# Designing a minibinder against a DUF493 domain-containing protein

The target was a DUF493 domain-containing protein from Bacteroidota.

Target sequence: MRATFGWPVLIFGLSQAQPSMTPQDDAKREQLRAQLNDTHTWPCVFKFKFIMPSKPENEATLRAIFGQQATFQIRDSKKGSYRAVTVDEKVEGPDDIFARYEAAATIPGILSL

Starting binder sequence: SPREIFFRWREAFDDRADRLFDKADEEGLEEAKKELLAFLRSIAPSTPPFFSYFYEKLLEVIE

Predicted complex (target, then binder):
Amino acid sequence: MRATFGWPVLIFGLSQAQPSMTPQDDAKREQLRAQLNDTHTWPCVFKFKFIMPSKPENEATLRAIFGQQATFQIRDSKKGSYRAVTVDEKVEGPDDIFARYEAAATIPGILSL
Amino acid sequence: SPREIFFRWREAFDDRADRLFDKADEEGLEEAKKELLAFLRSIAPSTPPFFSYFYEKLLEVIE
């Protein structure tokens, strides 16, 4: 049994490499939802953080995922191989968070934090 | 409180991610991931369910 790749994989499991949506994956998603509800008051600004290869298409894809009101802080690594992106976006609840991470997971080599 | 615990761990992960970022350029992403994994293992027993799930996820990506 393969564990998930960050938060977005909670919804689809290992959908990019292997199918992994099972009753256990549904239970994990609901456990995560409960913890998010216990620790946040909605709506709120949620901080998303990513590390990904420095390709122009990756940044464009990531920017397209978030709304126009979202703010981006981008830092290139010293040698320019990687790009760290922090996104602050107002979300209405856990489903918005799941959707953002789910969409971001399509970016090859991304690490979602 | 659960809220304070959540944000404390979130902040710790963010700090380590920043260090991972610079280390990945210098030593390669695999070495940086190993360091993050060692840190996560050191705190895993007390980690809230949210971060336990994230920790398991990171293990899969790193390995």
């Amino acid at each position: 049994m393969r564990a998930t790749f960050g938060w977005p994989v909670l919804i689809f499991g290992l959908s990019q490499a292997q199918p992994s949506m099972t009753p256990q994956d549904d239970a994990k998603r609901e456990q995560l939802r409960a913890q998010l509800n216990d620790t946040h008051t909605w709506p709120c600004v949620f901080k998303f953080k990513f590390i990904m290869p420095s390709k122009p298409e990756n940044e464009a894809t990531l920017r397209a995922i978030f709304g126009q009101q979202a703010t981006f802080q981008i830092r290139d690594s010293k040698k320019g191989s990687y790009r760290a992106v922090t996104v602050d976006e107002k979300v209405e609840g856990p489903d918005d968070i799941f959707a953002r991470y789910e969409a971001a997971a399509t970016i090859p080599g991304i690490l979602s934090l | 409180s659960p809220r304070e615990i959540f944000f404390r761990w979130r902040e710790a992960f963010d700090d380590r991610a920043d260090r991972l970022f610079d280390k990945a350029d210098e030593e390669g992403l695999e070495e940086a991931k190993k360091e993050l994994l060692a840190f996560l293992r050191s705190i895993a027993p007390s980690t809230p369910p949210f971060f336990s799930y994230f920790y398991e996820k990171l293990l899969e990506v790193i390995e």

All structures and binding effects described here were computed, and none should be taken as an experimental measurement.

## Trial 1: Ala24 to Ile, Lys33 to Thr, Glu63 to Gln

Compared with the starting binder, these replacements produced much tighter predicted binding, and the variant became the parent sequence. In the first helix, Ile24 offered target Tyr82 a larger hydrophobic side chain than alanine had. In the second, Thr33 met target Leu111, whereas lysine had lacked a lasting partner. Position 63 stayed clear of the interface. Better nonpolar contact may have helped, but the binder also repositioned, and no replacement could be credited alone.

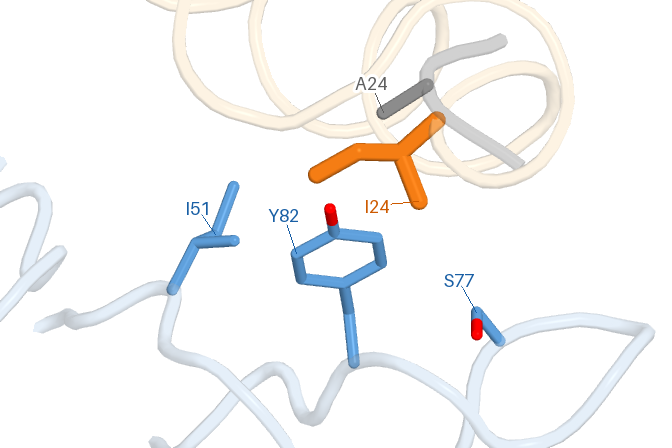
Ala24 to Ile near target Ile51, Ser77 and Tyr82, with the old side chain gray, the new one orange and target residues blue. Only one of the repeated predictions is pictured each time, with dashes for its possible hydrogen bonds; the description keeps to bonds found in a majority of the models.

## Trial 2: Arg10 to Tyr, Asp25 to Asn, Glu60 to Gln

In silico, these replacements lowered affinity sharply, and they were discarded. No reliable binding arrangement emerged. Asp25 had hydrogen-bonded to target Ser77 and the backbone of Lys78 and Lys79, a loop that plausibly suited a charged carboxylate better than a neutral amide. Arg10 had only grazed the target and Glu60 had no regular partner, but the cause was not isolated.

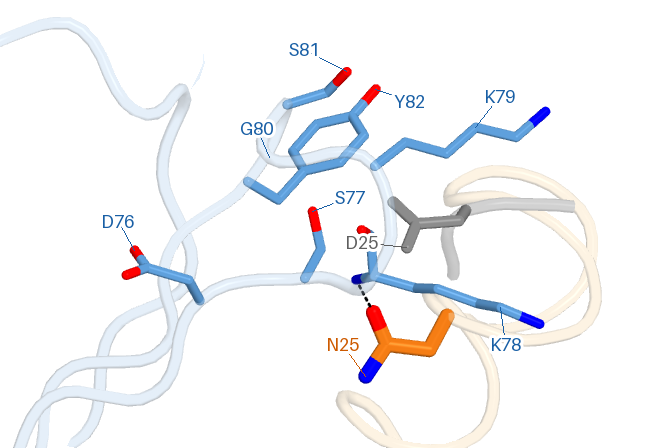
Asp25 to Asn beside target Asp76 through Tyr82.

## Trial 3: Asp22 to Asn, Phe54 to Met, Glu56 to Tyr

The binder bearing these replacements was predicted to stick about as well as the parent sequence, which was retained. Asn22 kept a hydrogen bond to target Arg75 in place of a salt bridge. In the third helix, Met54 gave up contact with target Tyr101, and Tyr56 lost the salt bridge to target Lys28. Neither charge pair appeared essential.

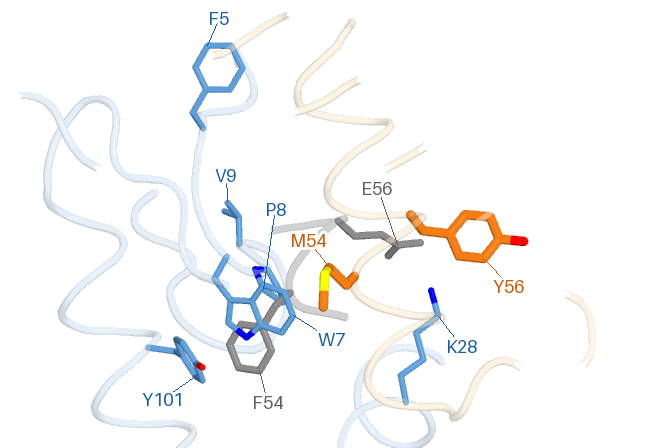
Phe54 to Met and Glu56 to Tyr near target Trp7, Lys28 and Tyr101.

## Trial 4: Glu60 to Ser

Glu60 to Ser gave predicted binding equivalent to that of the parent sequence and was not kept. Neither side chain engaged the target consistently, so removing the charge apparently cost little.

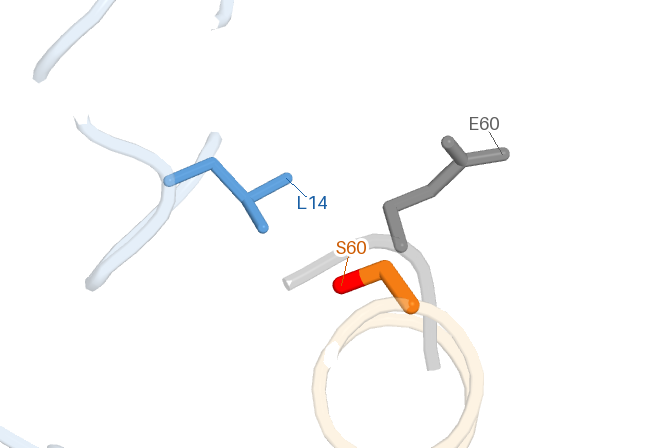
Glu60 to Ser near target Leu14, with the old binder superimposed on the new pose.

## Trial 5: Pro2 to Lys, Phe7 to Asn, Glu56 to Gln

In silico, these replacements left affinity about the same, and the parent sequence stood. Near the binder's amino terminus, Lys2 formed a salt bridge with target Asp38, while Asn7 lost the phenylalanine's contact with target His40. Gln56 gave up the pairing with target Lys28. The gains and losses may have cancelled, or each may have been small.

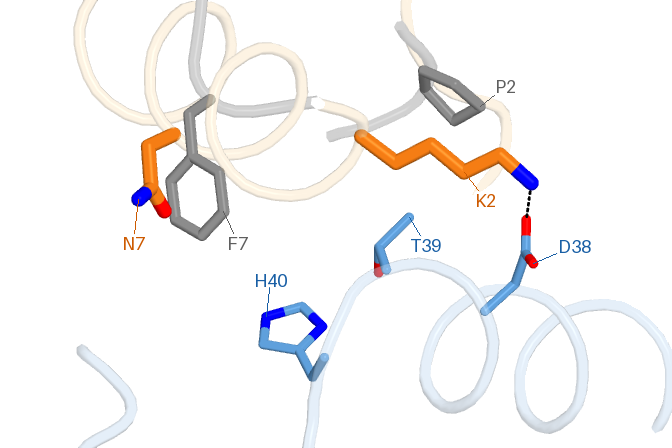
Pro2 to Lys and Phe7 to Asn beside target Asp38, Thr39 and His40.

## Trial 6: Glu60 to Lys

The binder bearing Glu60 to Lys was expected to hold the target as well as the parent sequence and was not adopted. Lysine also found no lasting partner. With acidic, neutral and basic residues all tolerated, charge here seemed unimportant.

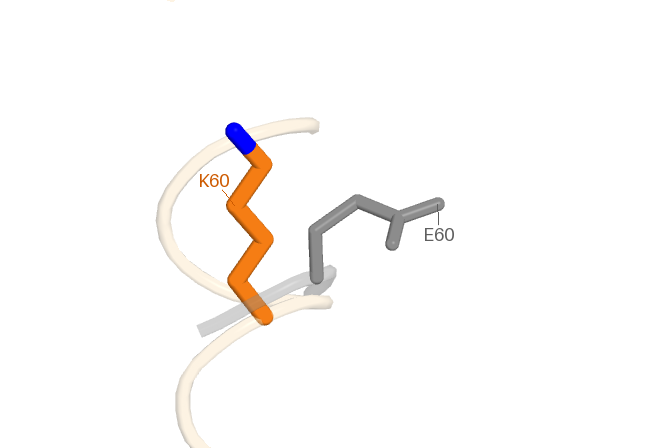
Glu60 to Lys, with the old binder superimposed on the new pose and no target residue near enough to draw.

## Trial 7: Phe21 to Met, Ile24 to Thr, Glu56 to Gln

These replacements produced far looser predicted binding than the parent sequence and were dropped. The variant could not be placed on the target with confidence. Phe21 had covered target Ile51, Arg75 through Ser77, and Tyr82 through Ala84, a broad patch that flexible methionine might fill less well. Threonine put a smaller, more polar group where Ile24 had met target Tyr82. Because Gln56 had been tolerated in trial 5, suspicion fell on the first two changes.

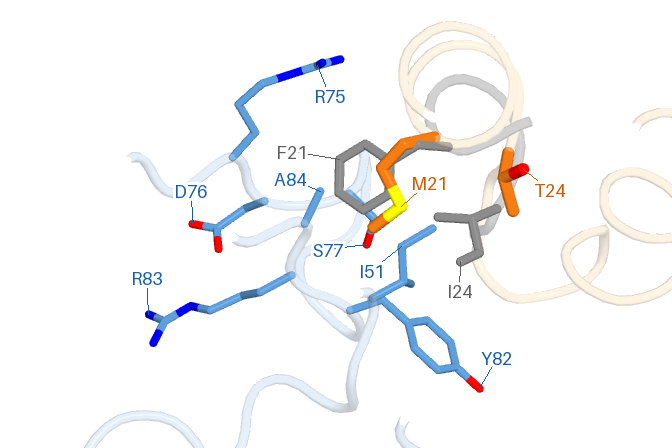
Phe21 to Met and Ile24 to Thr beside target Ile51, Arg75, Tyr82 and Ala84.

## Trial 8: Leu36 to Phe, Ser52 to Asp, Tyr55 to Trp

In silico, these replacements did not appreciably alter affinity, and none was carried forward. Binder Phe36 made fuller contact with target Leu113, but Trp55 and Asp52 did not engage, and binder Leu29 and Thr33 lost nearby contacts. The added bulk seemed merely to redistribute the packing.

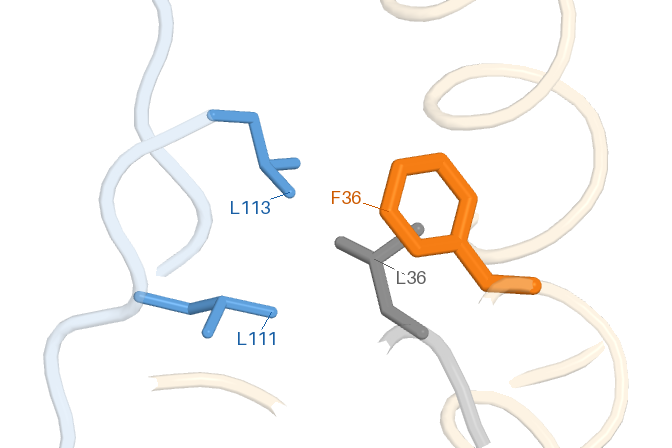
Leu36 to Phe beside target Leu111 and Leu113.

## Trial 9: Asp14 to Phe

The binder bearing Asp14 to Phe was predicted to stick better than the parent sequence and took its place. Aspartate had rested against target Lys49 without a salt bridge, whereas phenylalanine lay across target Lys47, Lys49 and Leu113. Lysine has a long hydrocarbon stem, so this basic patch could plausibly offer a nonpolar bed for a ring. One helical turn away, binder Arg10 gained contact with target Phe46 and hydrogen bonds to target Tyr101 and the Lys47 backbone. This single replacement accounted for the improvement, perhaps partly through that neighbor.

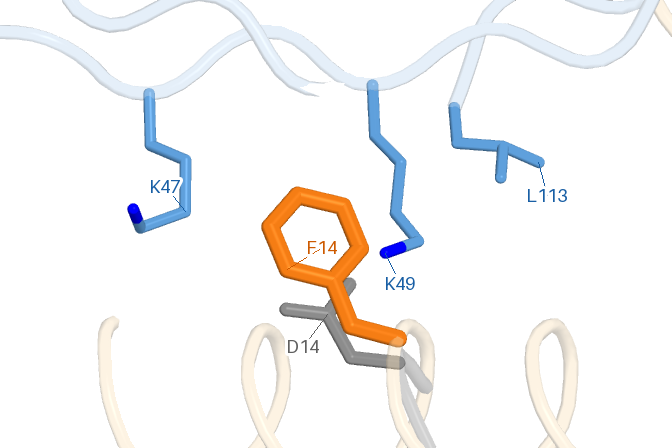
Asp14 to Phe beside target Lys47, Lys49 and Leu113.

## Trial 10: Phe7 to Leu, Asp25 to Tyr, Tyr53 to Glu

Compared with the parent sequence, these replacements gave much weaker modelled binding and were rejected. Tyr25 abandoned the hydrogen bonds to the target loop for Ile51 and Tyr82, and the binder moved. Glu53 lost the tyrosine's contacts with target Trp7, Pro8, Ile11 and Leu32, a hydrophobic surface ill suited to a charge. Either change could have been costly. Leu7 lost target His40, but that loss had been tolerated in trial 5.

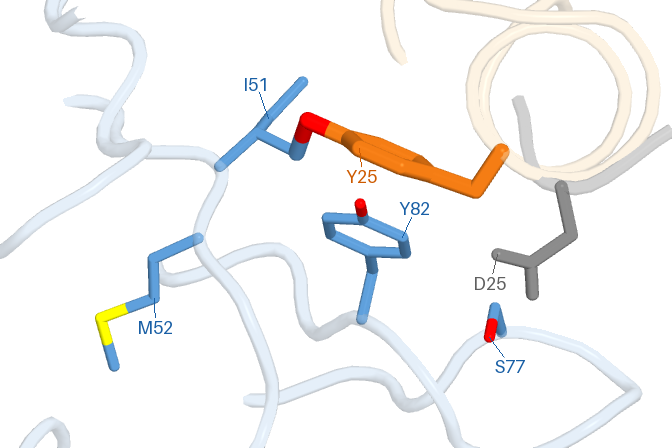
Asp25 to Tyr near target Ile51, Ser77 and Tyr82, with the old binder superimposed on the new pose.

## Trial 11: Ala17 to Gln

In silico, Ala17 to Gln lowered affinity, so alanine stayed. Glutamine pressed against target Ile51 and Leu113, which alanine had only brushed, while binder Arg10 lost a hydrogen bond to the Leu113 backbone. A polar amide between hydrophobic residues may have cost more than its extra contact repaid.

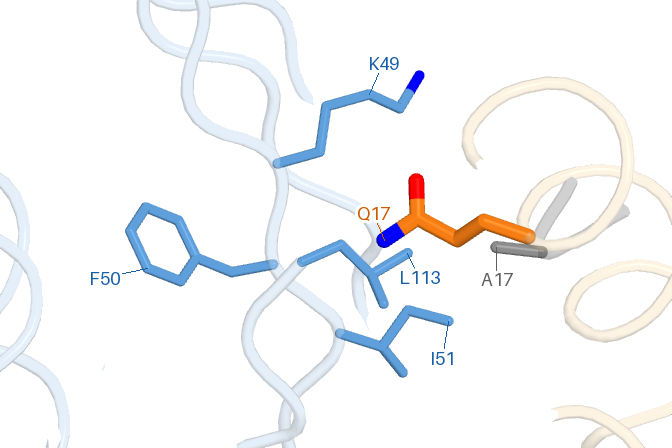
Ala17 to Gln beside target Lys49, Phe50, Ile51 and Leu113.

## Trial 12: Ile24 to Val, Asp25 to Phe, Ser52 to Val

The binder bearing these replacements was predicted to stick far worse than the parent sequence and was set aside. The shorter Val24 no longer held target Tyr82, and Val52 made no regular contact. Phe25 met target Ile51, Tyr82 and Leu111 as the binder settled differently. As in trial 10, a ring at this position apparently could not make up for the lost loop hydrogen bonds, although Val24 may have shared the blame.

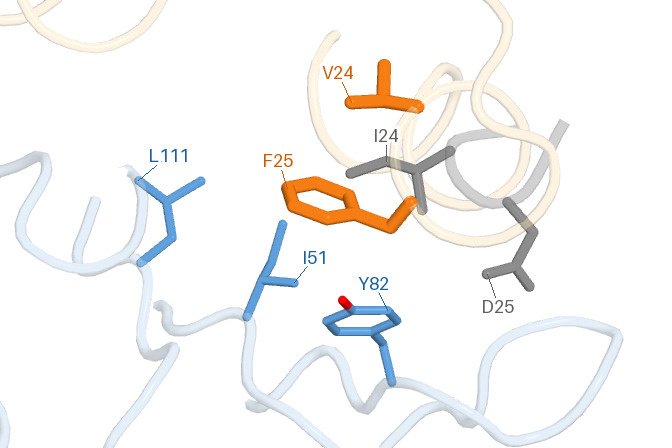
Asp25 to Phe and Ile24 to Val near target Ile51, Tyr82 and Leu111, with the old binder superimposed on the new pose.

## Trial 13: Arg3 to Ala, Asp25 to Thr, Leu58 to Ile

These replacements produced much looser predicted binding, and the parent sequence was kept. Ala3 lost a hydrogen bond to the target Thr39 backbone, Ile58 only skimmed target Leu111, and the binder changed position. Thr25 still touched target Lys79 but formed none of the aspartate's hydrogen bonds. Since even a small polar residue failed to preserve them, the carboxylate itself probably mattered.

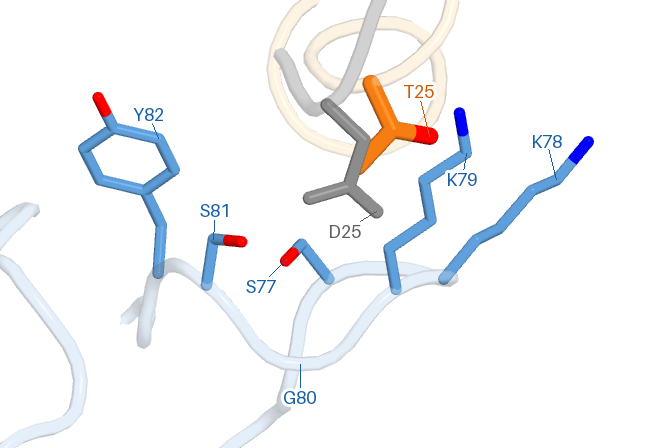
Asp25 to Thr beside target Ser77 through Tyr82.

## Trial 14: Arg3 to His

In silico, Arg3 to His left affinity essentially unchanged, and it was not retained. Histidine lay lightly against target Thr39 and His40 without the backbone hydrogen bond. That bond therefore seemed dispensable, making its loss an unlikely explanation for trial 13.

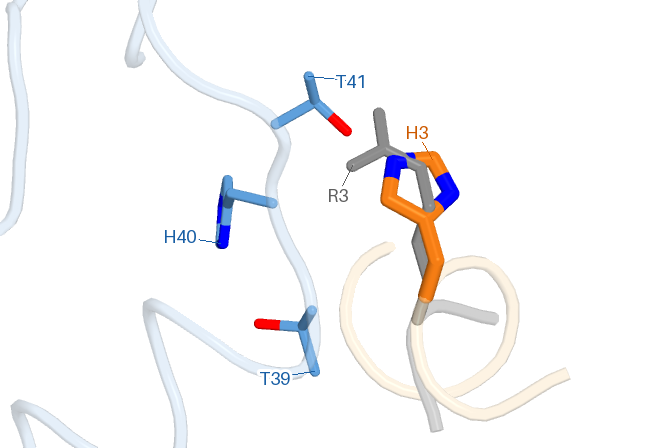
Arg3 to His near target Thr39, His40 and Thr41.

## Trial 15: Tyr53 to Phe, Phe54 to Tyr, Glu56 to Ala

The binder bearing these replacements was expected to stick as well as the parent sequence, which remained in place. Phe53 kept only target Leu32 among the tyrosine's partners, Tyr54 lost target Tyr101, and Ala56 released target Phe12. Binder Thr33 and Leu58 gained contact with target Phe5, perhaps compensating.

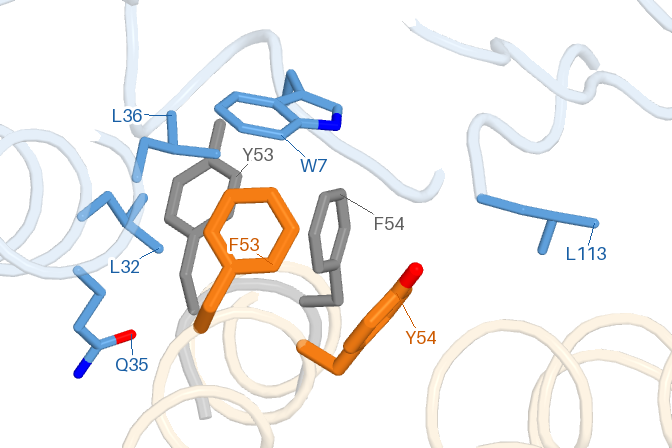
Tyr53 to Phe and Phe54 to Tyr near target Trp7, Leu32 and Leu113, with the old binder superimposed on the new pose.

## Trial 16: Phe54 to Tyr, Glu56 to Arg, Lys57 to Ser

These replacements gave modelled binding comparable to that of the parent sequence and went no further. The binder moved, Tyr54 and Arg56 disengaged, and Ser57 traded contact with target Pro8 for a glancing one with Lys28. The contacts did not explain why these losses cost so little.

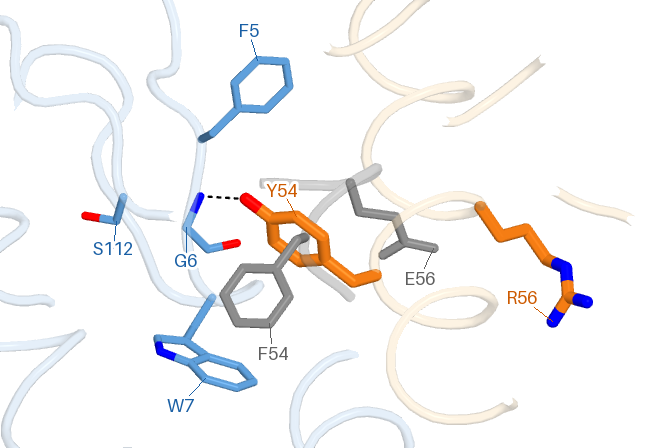
Phe54 to Tyr and Glu56 to Arg near target Phe5, Trp7 and Ser112, with the old binder superimposed on the new pose.

## Trial 17: Leu29 to Ile, Ser52 to Glu, Lys57 to Ile

In silico, these replacements raised affinity, and the variant became the parent sequence. Ile29 kept target Tyr82 and Leu111 and added Ile51. Ile57 lay against target Trp7, Lys28 and Leu32, whereas lysine had met Pro8. Glu52 had no regular partner. As the binder resettled, its Phe50, Tyr53 and Phe54 gained contacts with target Thr39, Gln31 and Leu32, respectively. Improved hydrophobic fit was a reasonable explanation, though the individual contributions were unresolved.

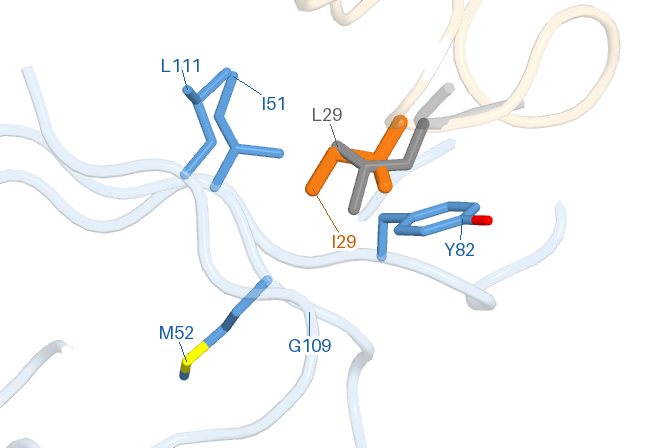
Leu29 to Ile beside target Ile51, Tyr82 and Leu111.

## The final design

The best design combined the replacements from trials 1, 9 and 17. It was predicted to bind far better than the starting binder, with a confidently modelled interface.

Final binder sequence: SPREIFFRWREAFFDRADRLFDKIDEEGIEEATKELLAFLRSIAPSTPPFFEYFYEILLEVIQ

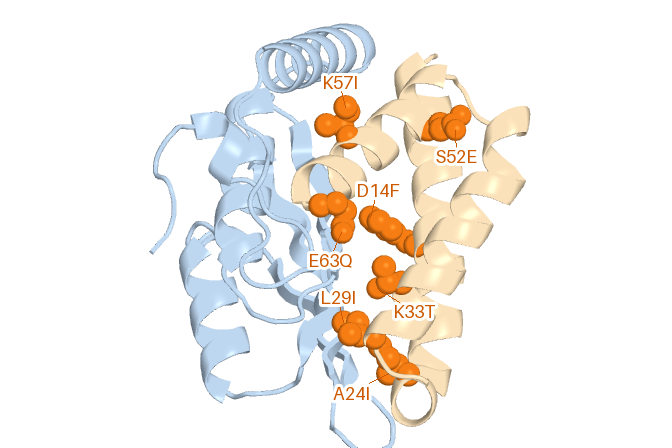
The final complex, with the target pale blue, the binder pale orange and side chains that differ from the start as orange spheres.

## What the target wants from a binder

The predictions favored a hydrophobic face against the target's strands. Binder Phe14 covered target Lys47, Lys49 and Leu113, Phe21 spanned the patch around Ile51 and Tyr82, and Ile24, Ile29 and Thr33 added contact with Tyr82 or Leu111. Against the target's helices, aromatic residues at binder positions 50 and 53 and isoleucine at 57 clustered around Leu32. Among the gains, only Phe14 was tested alone.

The leading polar requirement appeared to be binder Asp25 at the target's Ser77 to Lys79 loop. Every variant lacking it fared far worse, although each carried other replacements. Binder Arg10 supplied further hydrogen bonds, and Asp18 paired with target Lys49 and Arg75.

The predictions argued against replacing Asp25, putting glutamine in place of the small Ala17 and, less directly, trimming positions 21 or 24 or placing an acid at 53. Binder positions 3, 54, 56 and 60 tolerated variation, although Glu60 paired with target Lys28 in the final model.